The target is a putative uroporphyrin-III c-methyltransferase from Lactobacillales; the sequence may be one domain of it.

Target sequence: MTKIKLVRIYEHEQPAGYRILVDRLWPRGKSKKDANLDEWVKEIGPSTELRKWFNHDDTKYPEFRQKYIAELEHNPVTVSFVTRVKDELAKQDVLFLYGAKNKEHNQAVVLKEYVEQRL

Starting nanobody, the first baseline, numbered sequentially along the chain: QVQLVETGGGLVQPGGSLRLSCAASGFDFDLSVMGWARQVPGKGLEWVSYIRLNEKTYYQDSVKGRFTISRDNAKSTVYLQMNSLKPEDTAVYYCATGLFSPSDPLGSGSWGQGTQVTVSS

Backbone model:
Amino acid sequence: MTKIKLVRIYEHEQPAGYRILVDRLWPRGKSKKDANLDEWVKEIGPSTELRKWFNHDDTKYPEFRQKYIAELEHNPVTVSFVTRVKDELAKQDVLFLYGAKNKEHNQAVVLKEYVEQRL
Amino acid sequence: QVQLVETGGGLVQPGGSLRLSCAASGFDFDLSVMGWARQVPGKGLEWVSYIRLNEKTYYQDSVKGRFTISRDNAKSTVYLQMNSLKPEDTAVYYCATGLFSPSDPLGSGSWGQGTQVTVSS
């Protein structure tokens, strides 16, 4: 059974699967070759306004989660992103790659939960 | 602004070959998924093939082994080599980028004006 996995792009070990970068900004210090992406879907990431408001402040994470879900619900690319992930899960694991240091409180966590509810 | 311009269509006999080209501009081509879809008369829009950033390729079953997608990042161009053409391949072929997939050929992507391919005796 295939699954969605969250993978920090800077981790030494990178598991096999379909590699989607879900950050709006390109990860600092990564070349295109080193990233070895199948796809970059920057439009699915939280808005610049939401990122600046959150500013890696973990105390804001519950509110960040609600705001980002609201962005996803009104984002014109969300349905297509979910569909792409569904189609790829029929073949292999899908990796949501992200750059944030906090592995528990980041946008990729929210995105994975959102997509899984709609598979 | 995103522009995709398809060329290389035409009339060809069954068993023949064509090579489609798509010149792309207005976006970061080498960081984008590229692909081909086709509008088949009477059947609607269906995906054909796509190529990832790492050049992995995917094909609809009906064209597998006959069609080859490729990309030239230096020229911002994607190609579709179509061999052993059949009348069923008659369609308007569109170059695309963005979020499209086998179950959603249009998706949230951008596509060009298309080029007609006609396979007929």

All structures here are computed models, and every outcome is judged from those predicted interfaces; nothing has been measured.

## Candidate 1: D30R, V33L, G98R

Together, D30R and V33L in CDR1 and G98R in CDR3 are predicted to be harmful, and the baseline stays. D30 sits against the target's K32, and R30 keeps only slight contact there. L33 still lies on E39, as V33 did. R98 gains a salt bridge with the target's E43 but loses the backbone H-bond that G98 makes to R84. Placing a positive charge beside K32 probably contributes to the loss.

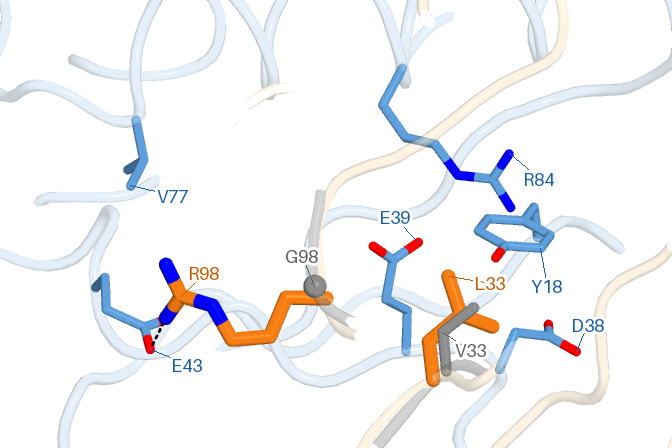
V33L and G98R in close-up, with old side chains gray, new ones orange and the target's Y18, D38, E39, E43, V77 and R84 blue. Here and below, any dashes link polar atoms that lie close in one sampled model; a bond that most other predictions lack is treated as absent in the text.

## Candidate 2: L31Y, R52K, S103K

With L31Y in CDR1, R52K in CDR2 and S103K in CDR3, predicted affinity decreases greatly; the baseline is kept. Y31 holds the same target neighbors as L31: W26, K32 and W40. K52 still reaches Y18 and D38 but gives up the salt bridge R52 has with E88. S103 H-bonds to the target's D87, whereas K103 only grazes it. The binder's L53 also loses its backbone pairing with D38. The lost polar links are a likely part of the cause.

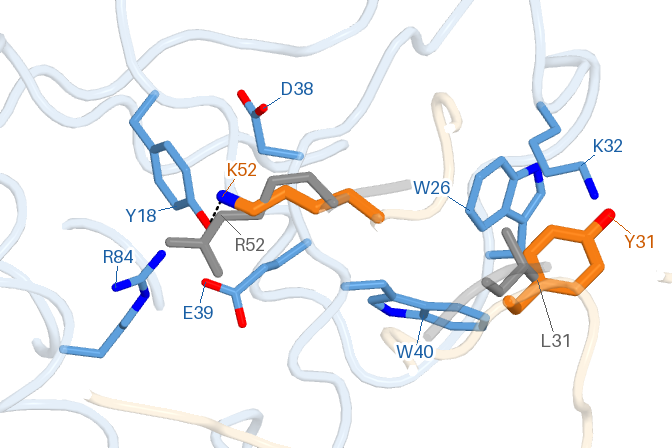
L31Y and R52K beside the target's Y18, W26, K32, D38, E39, W40 and R84.

## Candidate 3: Y58F, S101T, D104N

Y58F in CDR2 combined with S101T and D104N in CDR3 is predicted to be very harmful, so the baseline is unchanged. In the baseline, S101 rests on the target's R84 and H-bonds to D87. Y58 lies at the edge of Y18, E88, K91 and Q92, and D104 lightly meets S80 and T83. The model places the candidate too uncertainly to show new contacts, so the result stays unexplained.

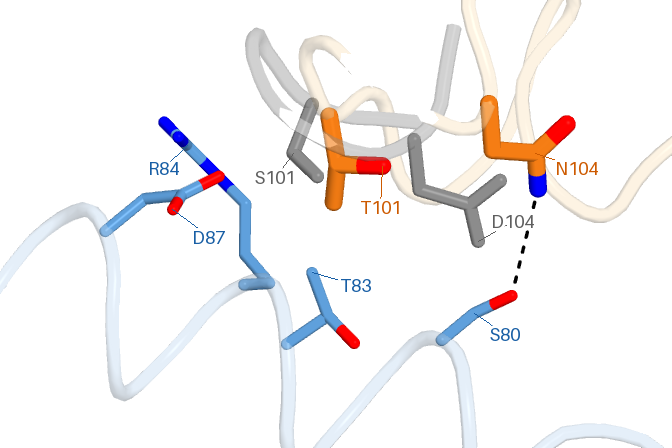
S101T and D104N near the target's S80, T83, R84 and D87.

## Candidate 4: N54D, F100I, D104P

For N54D in CDR2 with F100I and D104P in CDR3, the predicted effect is a large loss of affinity, and the baseline stands. N54 H-bonds to the target's D38, so an aspartate there would put two negative charges close together, a plausible contributor. F100 offers R84 a backbone H-bond, and D104 has only light contact with S80 and T83. No dependable binding arrangement emerges for the candidate, and the three mutations cannot be separated.

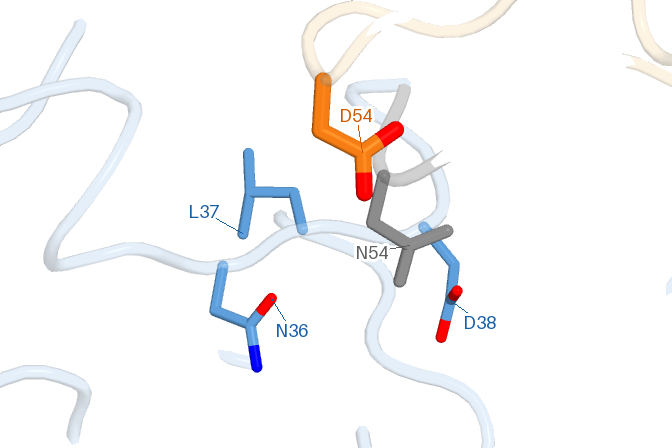
N54D near the target's N36, L37 and D38.

## Candidate 5: L99W

L99W, a single mutation in CDR3, is predicted to be severely harmful; the baseline remains. L99 is buried among the target's V41, V77, S80, F81 and R84, a mostly greasy patch. Tryptophan is also hydrophobic but much larger, so it may simply not fit. The modelled complex is too uncertain to confirm this.

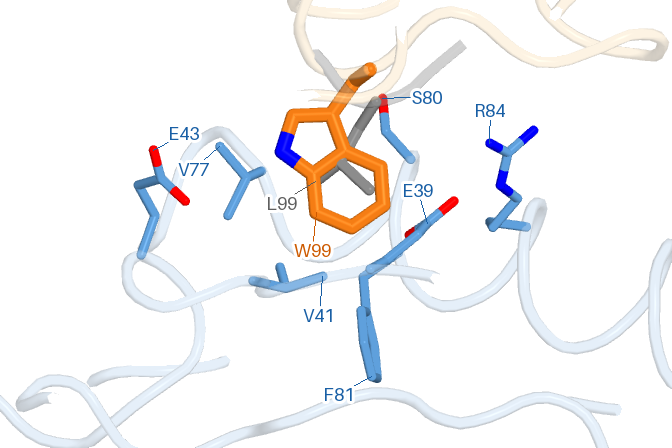
L99W by the target's E39, V41, E43, V77, S80, F81 and R84.

## Candidate 6: D30T, N54I, S108Y

Predicted affinity decreases greatly when D30T, N54I and S108Y, one in each CDR, are combined. The baseline carries on. T30 makes a backbone H-bond to the target's K32, where D30 had offered a negative charge. I54 leans on N36 and loses the H-bond N54 makes to D38, as expected of a nonpolar side chain. Y108 covers P76 and V77 and keeps a backbone H-bond to S80. Elsewhere, the binder's L53 and G98 lose backbone H-bonds to D38 and R84, and L99 leaves V77.

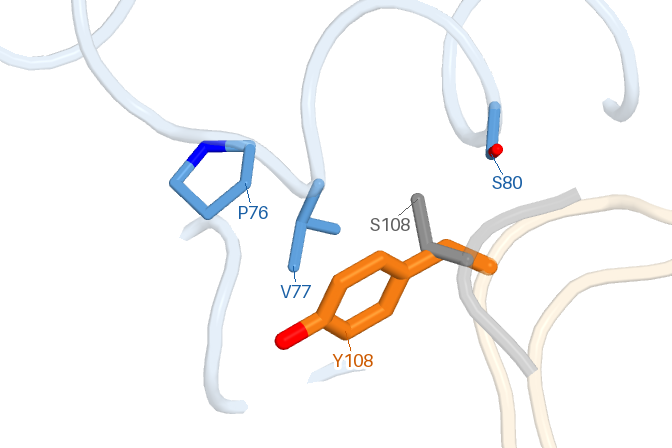
S108Y against the target's P76, V77 and S80.

## Candidate 7: L53E, L99I, P102Q

L53E in CDR2 with L99I and P102Q in CDR3 is predicted to be very harmful, and the baseline does not move. L53 lies over the target's L37, D38 and E39, L99 fills the patch around V41 and F81, and P102 touches D87. Glutamate at 53 would bring a negative charge towards D38 and E39, which probably hurts. No new contacts can be read with confidence, and the share of each mutation is unknown.

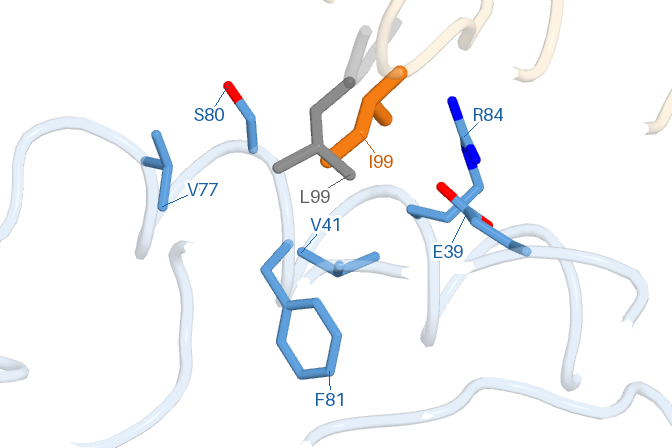
L99I, laid onto the earlier design's pose, with the target's E39, V41, V77, S80, F81 and R84.

## Candidate 8: L53F, N54H, G107N

With L53F and N54H in CDR2 and G107N in CDR3, the design is predicted to bind far less well than the baseline, which is retained. L53 covers the target's L37, D38 and E39 and pairs with D38 through its backbone. N54 H-bonds to D38, and G107 has slight contact with S80. The bulkier ring at 53 may disturb this snug region, but the candidate's position on the target is unreliable.

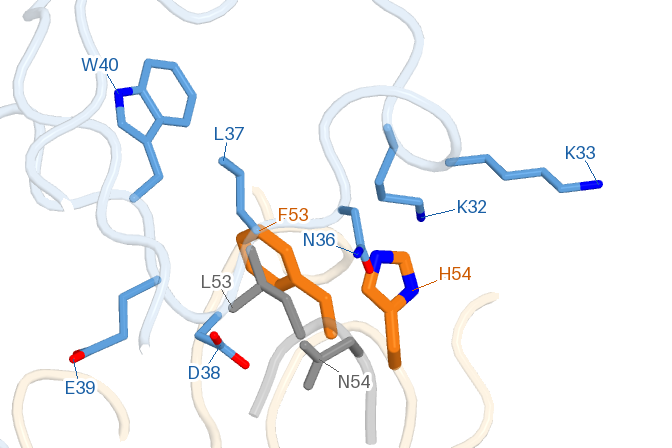
L53F and N54H near the target's K32, K33, N36, L37, D38, E39 and W40.

## Candidate 9: L99G

L99G, alone in CDR3, is predicted to be very harmful, leaving the baseline in place. Glycine has no side chain to cover the target's V41, V77, S80, F81 and R84, all of which L99 touches. The loss of that hydrophobic contact is the likely reason, although the model gives no trustworthy replacement interface.

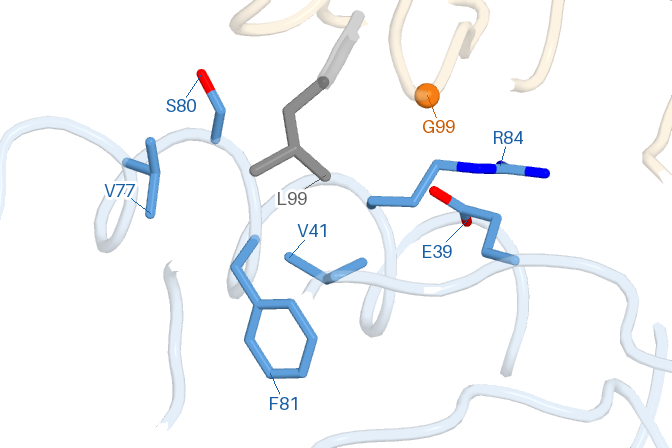
L99G facing the target's E39, V41, V77, S80, F81 and R84.

## Candidate 10: D28N, Y50L, S103A

D28N in CDR1, Y50L in CDR2 and S103A in CDR3 together bring a large predicted drop in affinity, and the baseline holds. Position 28 has no steady target contact before or after. Y50 H-bonds to the target's K91, while L50 merely brushes R84. A103 loses both H-bonds S103 makes to D87. The binder's D104 gains an H-bond to S80, but L53 and G98 lose backbone H-bonds. Swapping polar side chains for nonpolar ones probably costs more than is gained.

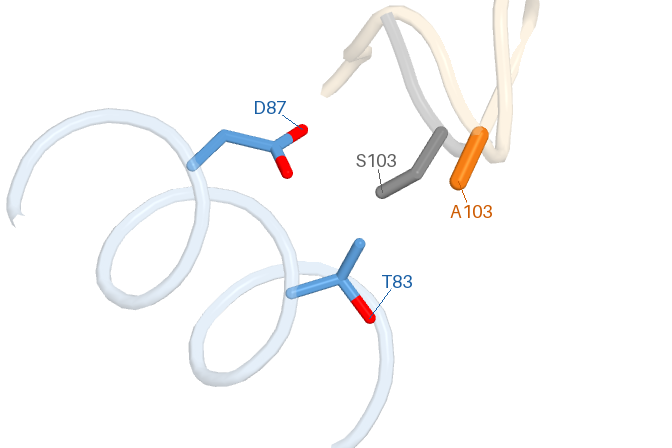
S103A near the target's T83 and D87.

## Candidate 11: L31N, S101Y, S103T

L31N in CDR1, with S101Y and S103T in CDR3, is predicted to be very harmful; the baseline is not replaced. L31 lies among the target's W26, K32 and W40, where polar asparagine would offer less hydrophobic cover. S101 and S103 both H-bond to D87. The candidate has no reliable modelled contacts, so blame cannot be assigned.

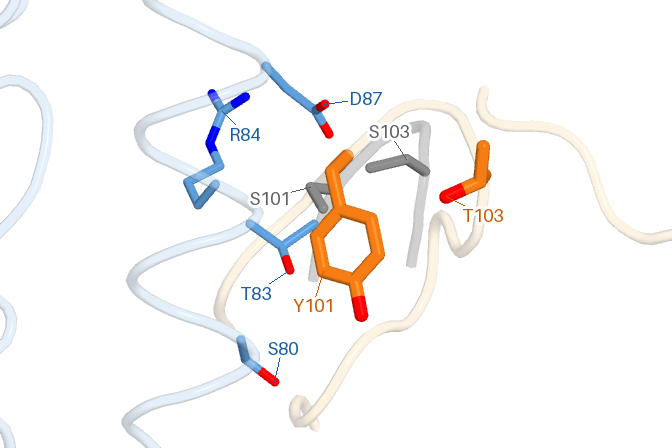
S101Y and S103T beside the target's S80, T83, R84 and D87.

## Candidate 12: S103T

On its own, S103T in CDR3 is predicted to be harmless, with affinity about unchanged, and the baseline stays. T103 keeps both the backbone and side-chain H-bonds to the target's D87 and also rests against it. Threonine retains serine's hydroxyl, which probably explains the tolerance.

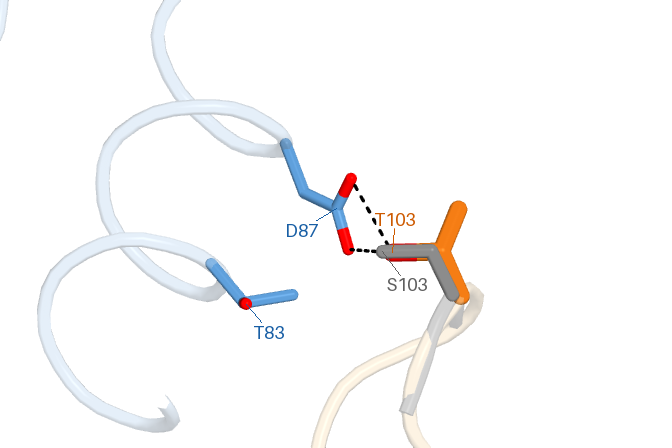
S103T at the target's T83 and D87.

## Candidate 13: L53F

L53F, now tested alone in CDR2, is predicted to be very harmful, and the baseline persists. This isolates the mutation: replacing the leucine over the target's L37, D38 and E39 is enough to cause a large predicted loss. Phenylalanine is hydrophobic too, so its greater size is the likelier problem, though the new pose is too uncertain to show it.

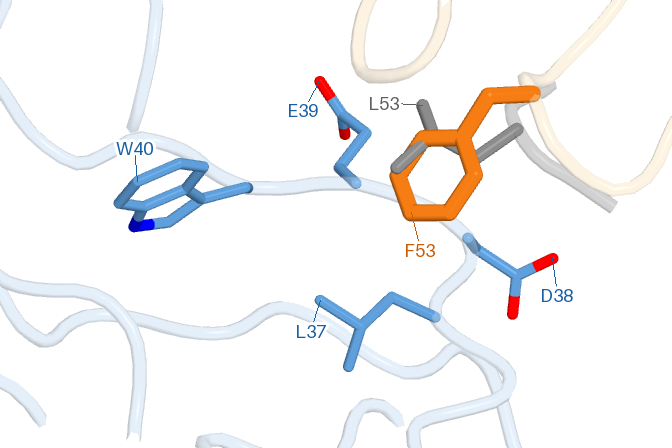
L53F over the target's L37, D38, E39 and W40.

## Candidate 14: N54W

With N54W alone in CDR2, predicted affinity increases, and this design becomes the baseline. W54 swaps the H-bond to the target's D38 for a side-chain H-bond to the backbone of L37. In CDR3, S101 gains contact with T83 and D87, and D104 gains an H-bond to S80. Against that, the binder's R52 loses its salt bridge with E88 and its packing on Y18 and D38. The contacts therefore do not clearly explain the gain.

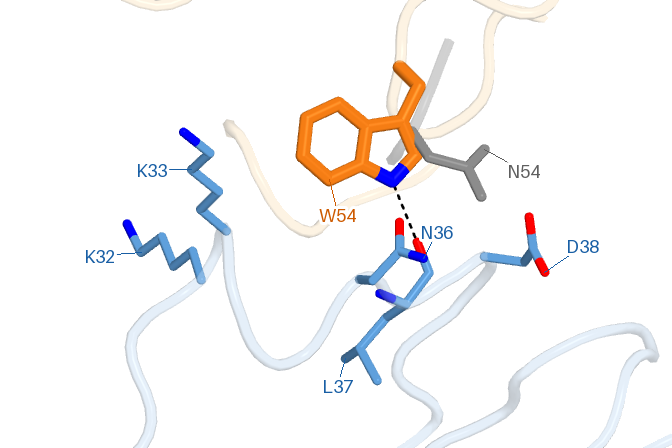
N54W near the target's K32, K33, N36, L37 and D38.

## Candidate 15: Y58D

Y58D in CDR2, made on the W54 baseline, is predicted to be very harmful and is not carried forward. Y58 has no steady target contact here, while D58 forms a salt bridge with the target's K91. That pairing of opposite charges looks favorable, so changes around it are the likelier cause. The binder's R52 moves from E39 to E88, close to the like-charged K91; D30 leaves K32, and S101 leaves T83.

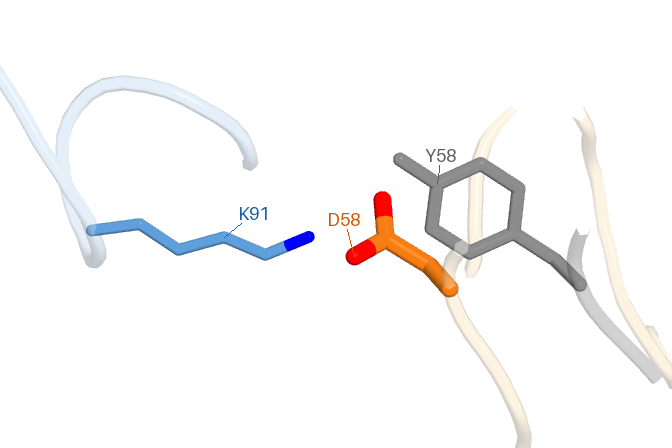
Y58D and the target's K91.

## Candidate 16: R52N, W54N, D104I

Combining R52N and W54N in CDR2 with D104I in CDR3 is predicted to be helpful, and the result is the new baseline. W54N restores the starting asparagine. N52 keeps the H-bond to the target's Y18 and adds one to D38, N54 H-bonds to N36, D38 and the backbone of L37, and I104 lies on S80 and T83. The binder's L53 regains its backbone pairing with D38, though S108 loses its H-bonds to S80. Removing R52's positive charge from near R84 may help, but the mutations are not isolated.

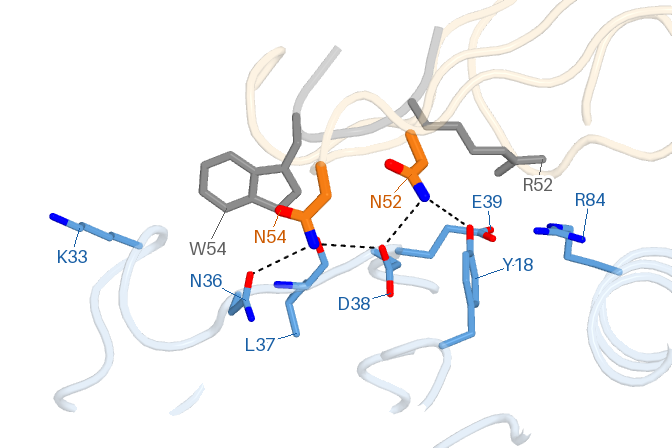
R52N and W54N among the target's Y18, K33, N36, L37, D38, E39 and R84.

## Candidate 17: Y58D

Y58D, retried on the N52, N54 and I104 baseline, is predicted to be neutral, so the baseline keeps Y58. D58 exchanges the H-bond Y58 makes to the target's E88 for a salt bridge with K91, and the binder's K56 gains contact with D38. One polar link replacing another is a reasonable account of the balance.

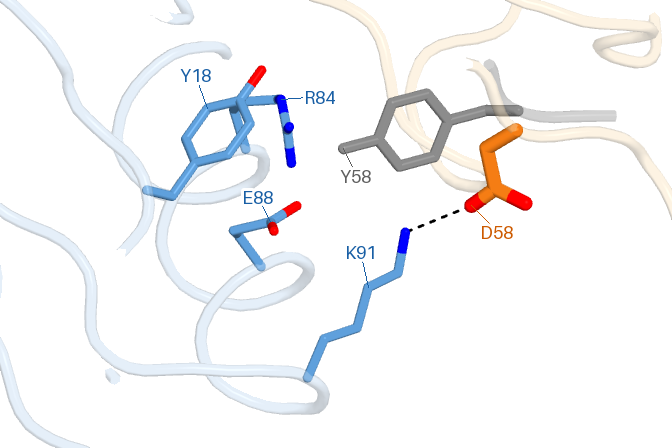
Y58D near the target's Y18, R84, E88 and K91.

## Best design

Candidate 16 is the best overall. It differs from the start by R52N and D104I, and its predicted affinity is far higher.

Final sequence: QVQLVETGGGLVQPGGSLRLSCAASGFDFDLSVMGWARQVPGKGLEWVSYINLNEKTYYQDSVKGRFTISRDNAKSTVYLQMNSLKPEDTAVYYCATGLFSPSIPLGSGSWGQGTQVTVSS

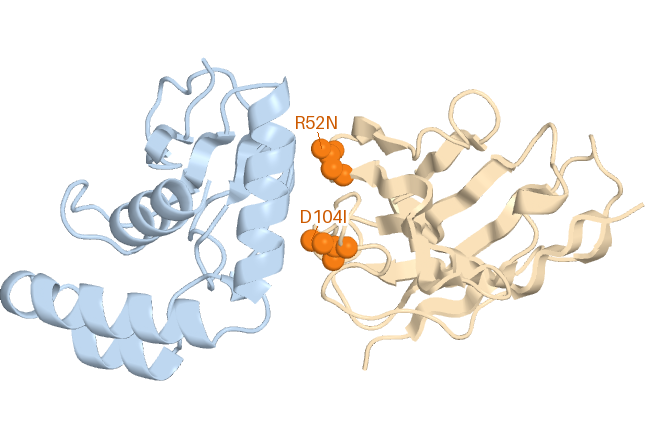
The whole final complex, with the target pale blue, the binder pale orange and the side chains that differ from the start shown as orange spheres.

## What this target wants from a binder

The predictions favor two leucine anchors. L53 covers the target's L37, D38 and E39, and phenylalanine there is very harmful even alone. L99 fills the patch formed by V41, S80, F81 and R84, where tryptophan and glycine each fail alone. Isoleucine at 99 and glutamate at 53 appear only together, in one failed combination.

Around these anchors, small polar side chains suit the 52 and 54 positions, facing Y18, N36 and D38. Tryptophan at 54 also helps in the starting context, so that site is not restricted to asparagine. Isoleucine at 104 accompanies the final gain, but its own share is unknown.

Charge should complement the target: in the final model, D28 and D30 pair with K32, and K56 pairs with E88. Extra positive charge near K32 or R84 looks unwise, though no single mutation proves it. L31 is best left against W26, K32 and W40, since both replacements occur in failed combinations. At 103, threonine is a harmless stand-in for serine, while lysine and alanine appear only in failed combinations that lose the H-bonds to D87. Position 58 depends on context: aspartate is very harmful on one baseline and neutral on another, so it is best retested whenever its neighbors change.